Designing a nanobody against a VbhA domain antitoxin

The target was an antitoxin VbhA domain-containing protein from the Rhizobium/Agrobacterium group: MSTDPETRRSIAQRALDRSITRGIPLKDDEAFMALLEQWIAGEIPMRVMRERYFSAVAQRIRDIADR

The binder began as this nanobody: EVQLVESGGGLVQPGGSLRLSCAASGRTISTDILAWYRQAPGKGRELVAGINEGGSTLYADSVKGRFTISRDNAKNTLYLQMNSLRPEDTAVYYCVAKDFDVDYSSGDSTPFQRYWGQGTLVTVSS

In silico complex, binder last:
């Protein structure tokens, strides 16, 4: 079942709000937030979001090590 | 209720080995991105290693070649094999499950949950 961007944004906003109240704010995870917007817009499915998030974290580790 | 429980920490001499386990209950973690983080005294938490559902891994440069992350989906458990331990590896180690999967069948499910364990202490000292 596909979901439209408005429904996806509502889902995402609830997750973002919950993360703040639990003290683990997703809004501070740059790689996550960039991909979340693509998923909301319907540009990528969840499995691609997950794959790209993992790759982005791996690249960030490499960038930190190079500094 | 979802729980991640770490075990296997302890005191070990430099050059020694330890294997950490993280047993999950309350949900199946086979599709999560799983990770180990550590927090040394007086420092922030840092990512040590990660593994995705397809078995791809990533490692902090400081542990590459010494640590191995793995998962056993049948036991719903994540592992970290730590070899050639150094004093700078001393930290509390945390297991993390990053849930991206959503089952919308019941309506208001909330994806993107991040579950953390309570931590297990690893001390590397002469």

The site was mostly helical. The binder's CDR3 loop covered a hydrophobic patch around target Phe32, Met46 and Met49, while CDR2 lay against target Phe54, with target arginines along the edges. Numbering is sequential along each chain, rather than by an antibody scheme. All structures and outcomes were computed, not measured, with binding judged by how a structure prediction model scored each interface. Each mutant was built on and compared with the incumbent, the best design so far.

The first mutant changed binder threonine 31 to glycine, phenylalanine 100 to methionine and arginine 114 to tyrosine. Thr31 had grazed target Arg50, Phe100 had nestled among target Phe32, Met46, Met49, Arg50 and Tyr53, and Arg114 had touched target Leu26 and formed a salt bridge with Asp29. Predicted binding was greatly reduced. The model could not place the binder reliably, perhaps for want of the ring at 100, although any of the substitutions could have contributed.

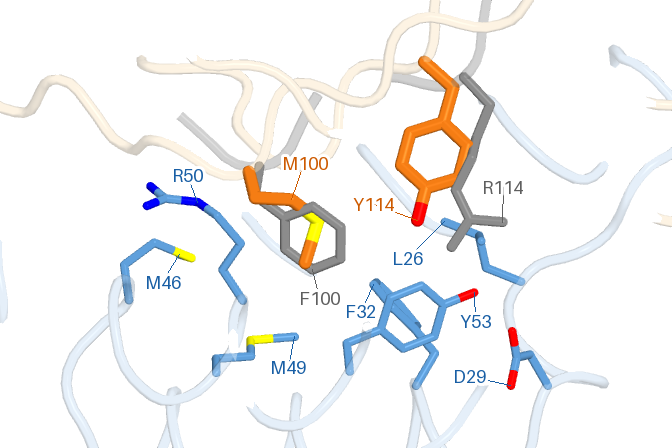
Phenylalanine 100 to methionine and arginine 114 to tyrosine, with old side chains gray, new ones orange, and target residues including Asp29, Phe32 and Tyr53 blue. Here and below, any dashes link polar atoms that lie close in one sampled model; the text goes by what most predictions agree on, which may be fewer bonds.

Next came glutamate 53 to aspartate, leucine 58 to phenylalanine and glutamine 113 to aspartate. On the target, Glu53 had paired with Arg50, Leu58 had rested on Phe54, Val57 and Ala58, and Gln113 had hydrogen-bonded to Arg22. This mutant ranked higher and became the incumbent. Asp53 kept the salt bridge and leaned on target Arg50, Phe58 extended its reach to target Ile61, and Asp113 formed salt bridges with target Arg18 and Arg22, while binder Arg114 left target Leu26 and Asp29. Better charge pairing and broader hydrophobic cover were plausible reasons, but their shares could not be separated here.

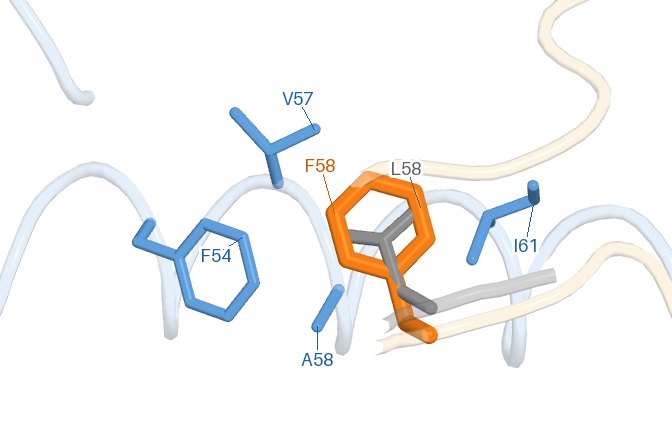
Leucine 58 to phenylalanine, beside target Phe54, Val57, Ala58 and Ile61.

The new incumbent then received asparagine 52 to histidine, phenylalanine 100 to valine and valine 102 to isoleucine. Asn52 had touched target Phe54, Phe100 the hydrophobic patch, and Val102 target Met46. The result was far inferior by the score, with no dependable complex. Valine may have been too short to replace the ring, though the other substitutions clouded that reading.

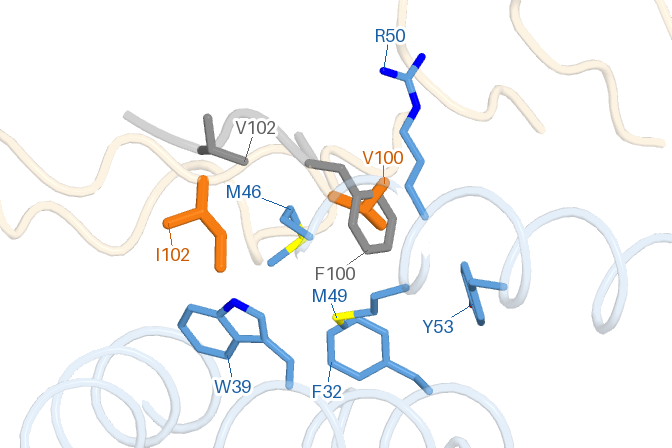
Phenylalanine 100 to valine and valine 102 to isoleucine, near target Phe32, Trp39, Met46 and Tyr53.

Serine 56 to tyrosine replaced a residue that only brushed target Phe54. By the model, this mutant was much less likely to bind. Its placement was uncertain, and one possibility was that a large, rigid ring did not fit there.

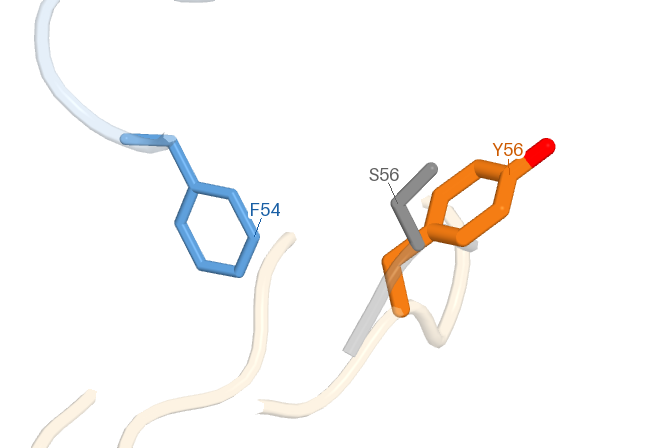
Serine 56 to tyrosine, with target Phe54.

Arginine 114 to lysine altered a side chain that now just skimmed target Ile24. Predicted binding was essentially unchanged, and the incumbent stayed. Lysine made no lasting target contact, suggesting that arginine's particular head group added little.

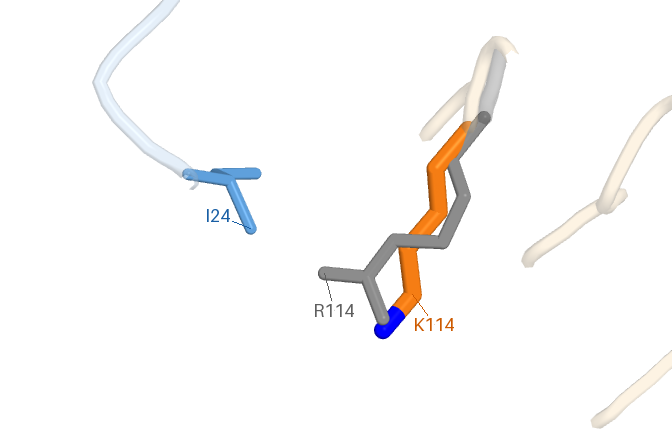
Arginine 114 to lysine, with target Ile24.

Another mutant combined glycine 50 to lysine, aspartate 53 to isoleucine and phenylalanine 100 to tyrosine. Binder Gly50 had lightly touched target Phe54, Asp53 had paired with target Arg50, and Phe100 had occupied the hydrophobic patch. It ranked far lower, and no trustworthy arrangement emerged. Crowding by lysine, a lost salt bridge and a hydroxyl in nonpolar surroundings were all possible causes.

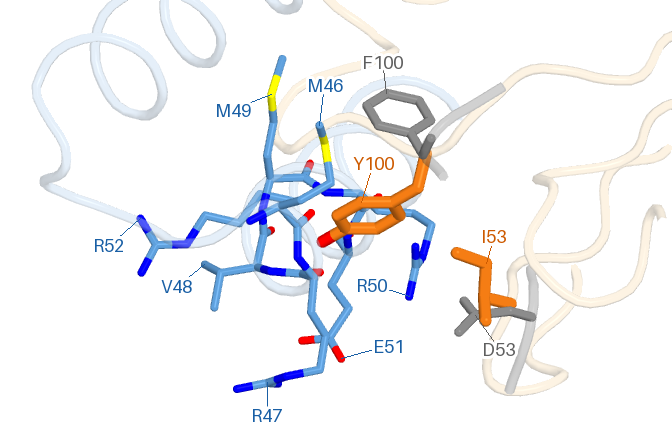
Phenylalanine 100 to tyrosine and aspartate 53 to isoleucine, overlaid on the incumbent's pose beside target Met46 through Arg52.

Phenylalanine 100 to leucine changed only the ring lying among target Phe32, Met46, Met49, Arg50 and Tyr53. The substitution was predicted to be very harmful. Leu100 retained target Phe32, Arg50 and Tyr53, with a backbone hydrogen bond to Arg50, but lost the methionines. Hydrophobicity alone apparently could not replace a broad aromatic face, which tends to sit well against methionine sulfur.

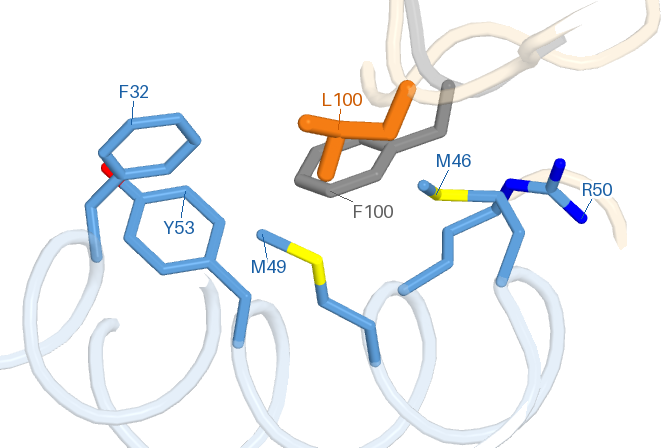
Phenylalanine 100 to leucine, among target Phe32, Met46, Met49, Arg50 and Tyr53.

Threonine 110 to tryptophan enlarged a CDR3 residue in glancing contact with target Arg18. Predicted binding fell sharply. The model found no convincing fit, possibly because the bulky indole disturbed the neighbouring binder residues Pro111 and Phe112, both seated on the target.

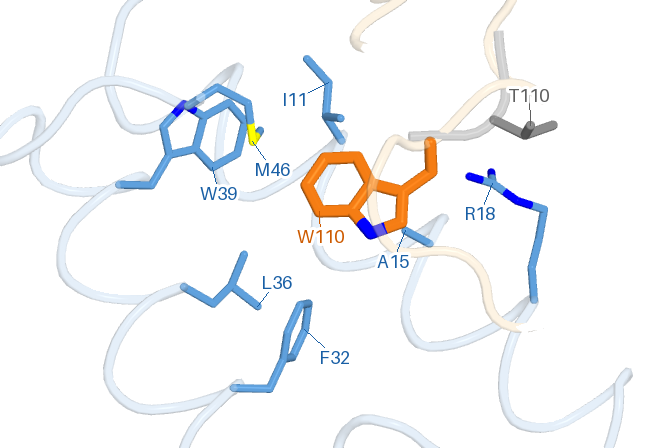
Threonine 110 to tryptophan, with target residues including Ile11, Ala15, Arg18 and Trp39.

Threonine 31 to asparagine revisited the CDR1 position at the fringe of target Arg50. Predicted binding improved, and this mutant became the incumbent. Asn31 made a backbone hydrogen bond with target Arg50, and binder Tyr104 gained a hydrogen bond to target Arg8. The loops may have settled more favorably against the helices.

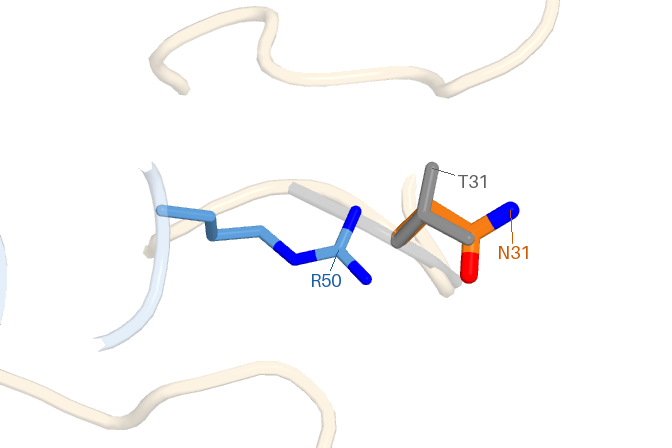
Threonine 31 to asparagine, beside target Arg50.

On that background came glycine 107 to proline, serine 109 to tyrosine and arginine 114 to phenylalanine. Gly107 and Ser109 had no regular target partners, while Arg114 now rested on target Ile24. The mutant ranked lower. Phe114 kept that contact and Tyr109 met target Ile11, but binder Tyr104 lost target Arg8, Ile11 and Met46. The new contact probably did not repay the loss.

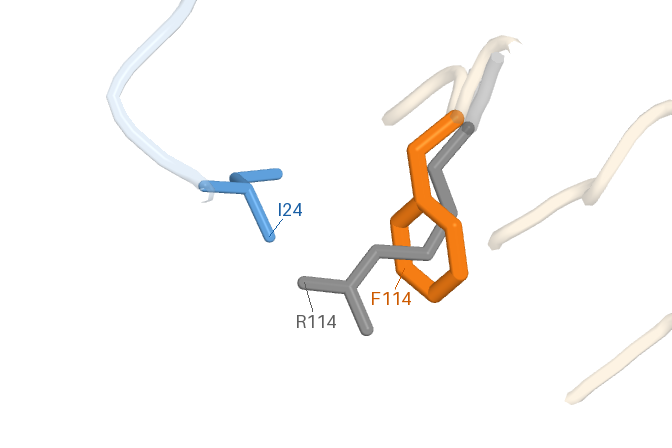
Arginine 114 to phenylalanine in the combined mutant, with target Ile24.

Arginine 114 to phenylalanine was then made alone, again replacing the side chain against target Ile24. It ranked far below the incumbent. The ring scarcely reached target Arg22 and Ile24, and binder Tyr104 lost target Arg8, Trp39 and Met46. An aromatic residue here seemed to unsettle CDR3, an effect that the substitutions at 107 and 109 may have softened.

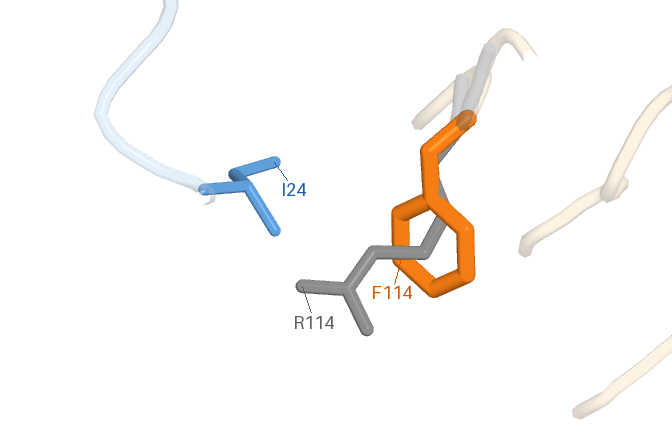
Arginine 114 to phenylalanine alone, with target Ile24.

Glycine 54 to aspartate added a charge at a CDR2 position with no consistent target contact. The model rated binding much less likely and gave no reliable complex. Contacts did not explain this, though the loop may have needed a backbone shape that favors glycine.

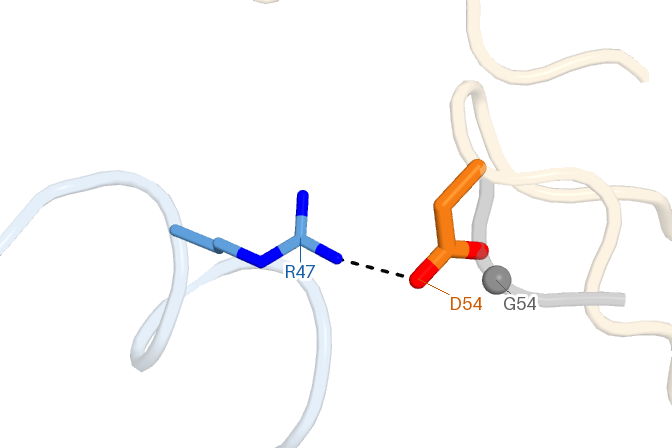
Glycine 54 to aspartate, near target Arg47.

The following mutant carried aspartate 53 to glutamine, serine 56 to methionine and lysine 98 to serine. On the target, Asp53 had formed salt bridges with Arg47 and Arg50, Ser56 had grazed Phe54, and Lys98 had lain against Phe32 and Tyr53. It was inferior by the score. Gln53 still touched target Arg50 but made no salt bridges, Met56 settled on target Phe54, and Ser98 lost contact. The lost charge pairing and packing probably outweighed any gain, even with binder Arg114 returning to target Leu26 and Asp29.

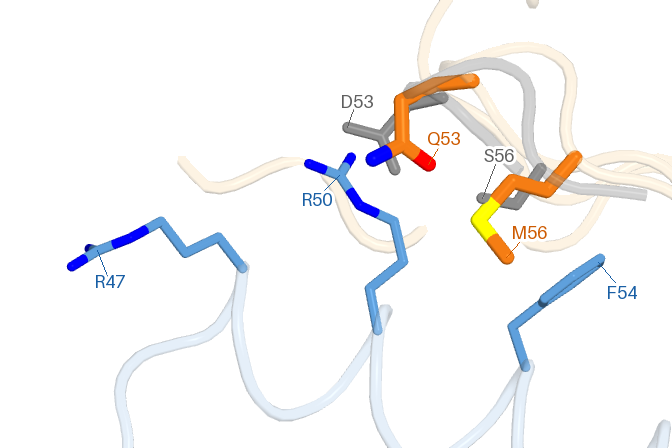
Aspartate 53 to glutamine and serine 56 to methionine, with target Arg47, Arg50 and Phe54.

Aspartate 99 to serine changed a CDR3 residue without a stable target partner. It was predicted to be harmless, but was not carried forward. Ser99 likewise stayed clear of the target. Binder Phe100 lost target Phe32 and a backbone hydrogen bond to Arg50, and binder Tyr104 lost its bond to target Arg8, suggesting that not every modelled contact mattered.

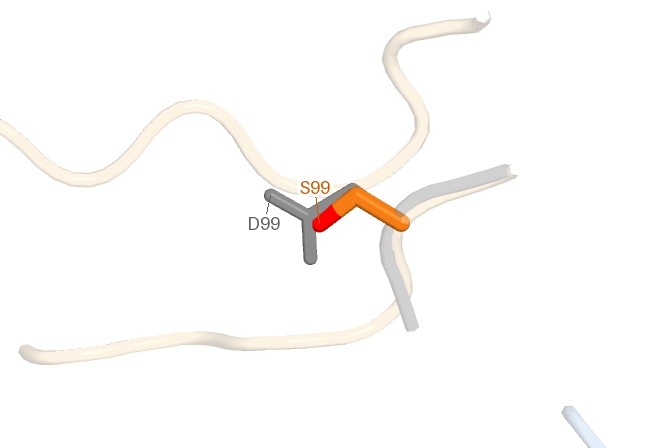
Aspartate 99 to serine, with no target residue near enough to draw.

Asparagine 52 to proline replaced a residue lying against target Phe54. The mutant ranked much lower and could not be positioned with confidence. Proline restricts the backbone and lacks an amide hydrogen, so it may have distorted CDR2.

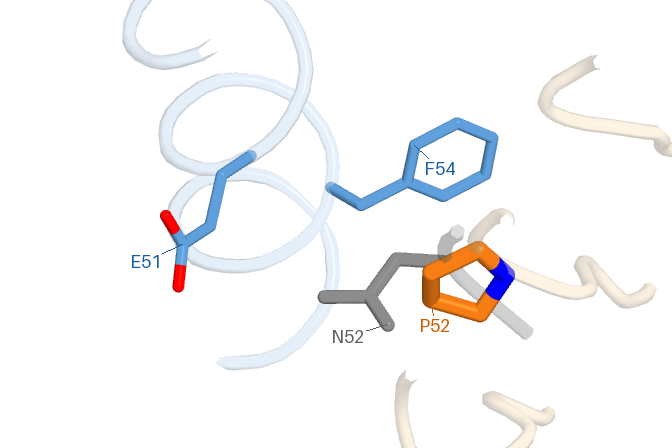
Asparagine 52 to proline, near target Glu51 and Phe54.

Aspartate 113 to glycine removed the side chain that bridged target Arg18 and Arg22. Predicted binding was strongly reduced. Gly113 held no target residue, and contacts with target Arg8 and Arg50 were lost elsewhere. This single substitution supported a role for the carboxylate, although glycine's flexibility could also have contributed.

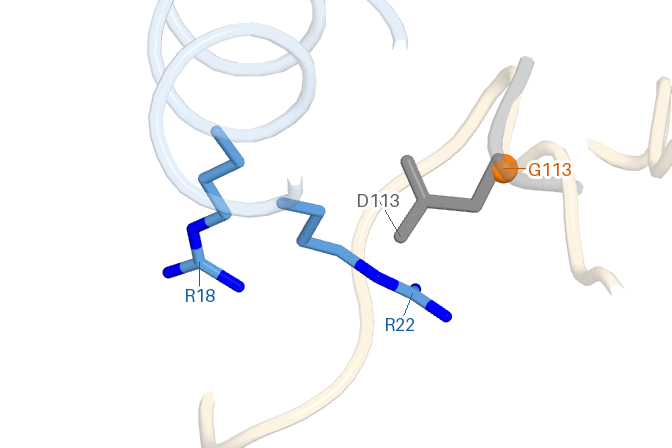
Aspartate 113 to glycine, with target Arg18 and Arg22.

The best design overall carried threonine 31 to asparagine, glutamate 53 to aspartate, leucine 58 to phenylalanine and glutamine 113 to aspartate. It ranked far above the start, with a moderately confident predicted interface. Its sequence was: EVQLVESGGGLVQPGGSLRLSCAASGRTISNDILAWYRQAPGKGRELVAGINDGGSTFYADSVKGRFTISRDNAKNTLYLQMNSLRPEDTAVYYCVAKDFDVDYSSGDSTPFDRYWGQGTLVTVSS

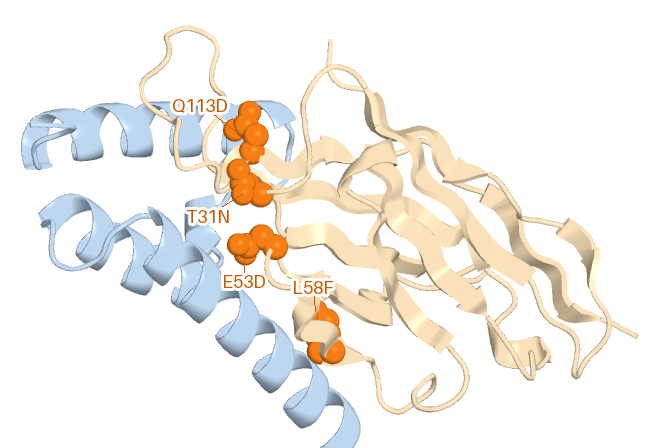
The whole final complex, with the target pale blue, the binder pale orange and side chains that differ from the start as orange spheres.

So what did this target want from a binder? The predictions favored an aromatic core flanked by acidic residues. Binder Phe100 and Phe112 covered the patch around target Phe32, Met46 and Met49, with binder Tyr104 alongside, although of these only position 100 was varied. Binder Phe58 spanned target Phe54 to Ile61. At the edges, the favored design paired Asp53 with target Arg47 and Arg50, and Asp113 with target Arg18 and Arg22. Asparagine was preferred to threonine at binder position 31, and arginine and lysine ranked alike at 114.

The predictions argued against shrinking binder Phe100 to leucine, stripping the side chain from Asp113, or placing large rings at 56, 110 or 114. They also favored keeping binder Asn52 and Gly54 over proline and aspartate, respectively. In these models, a position that made little contact with the target was not necessarily free to change.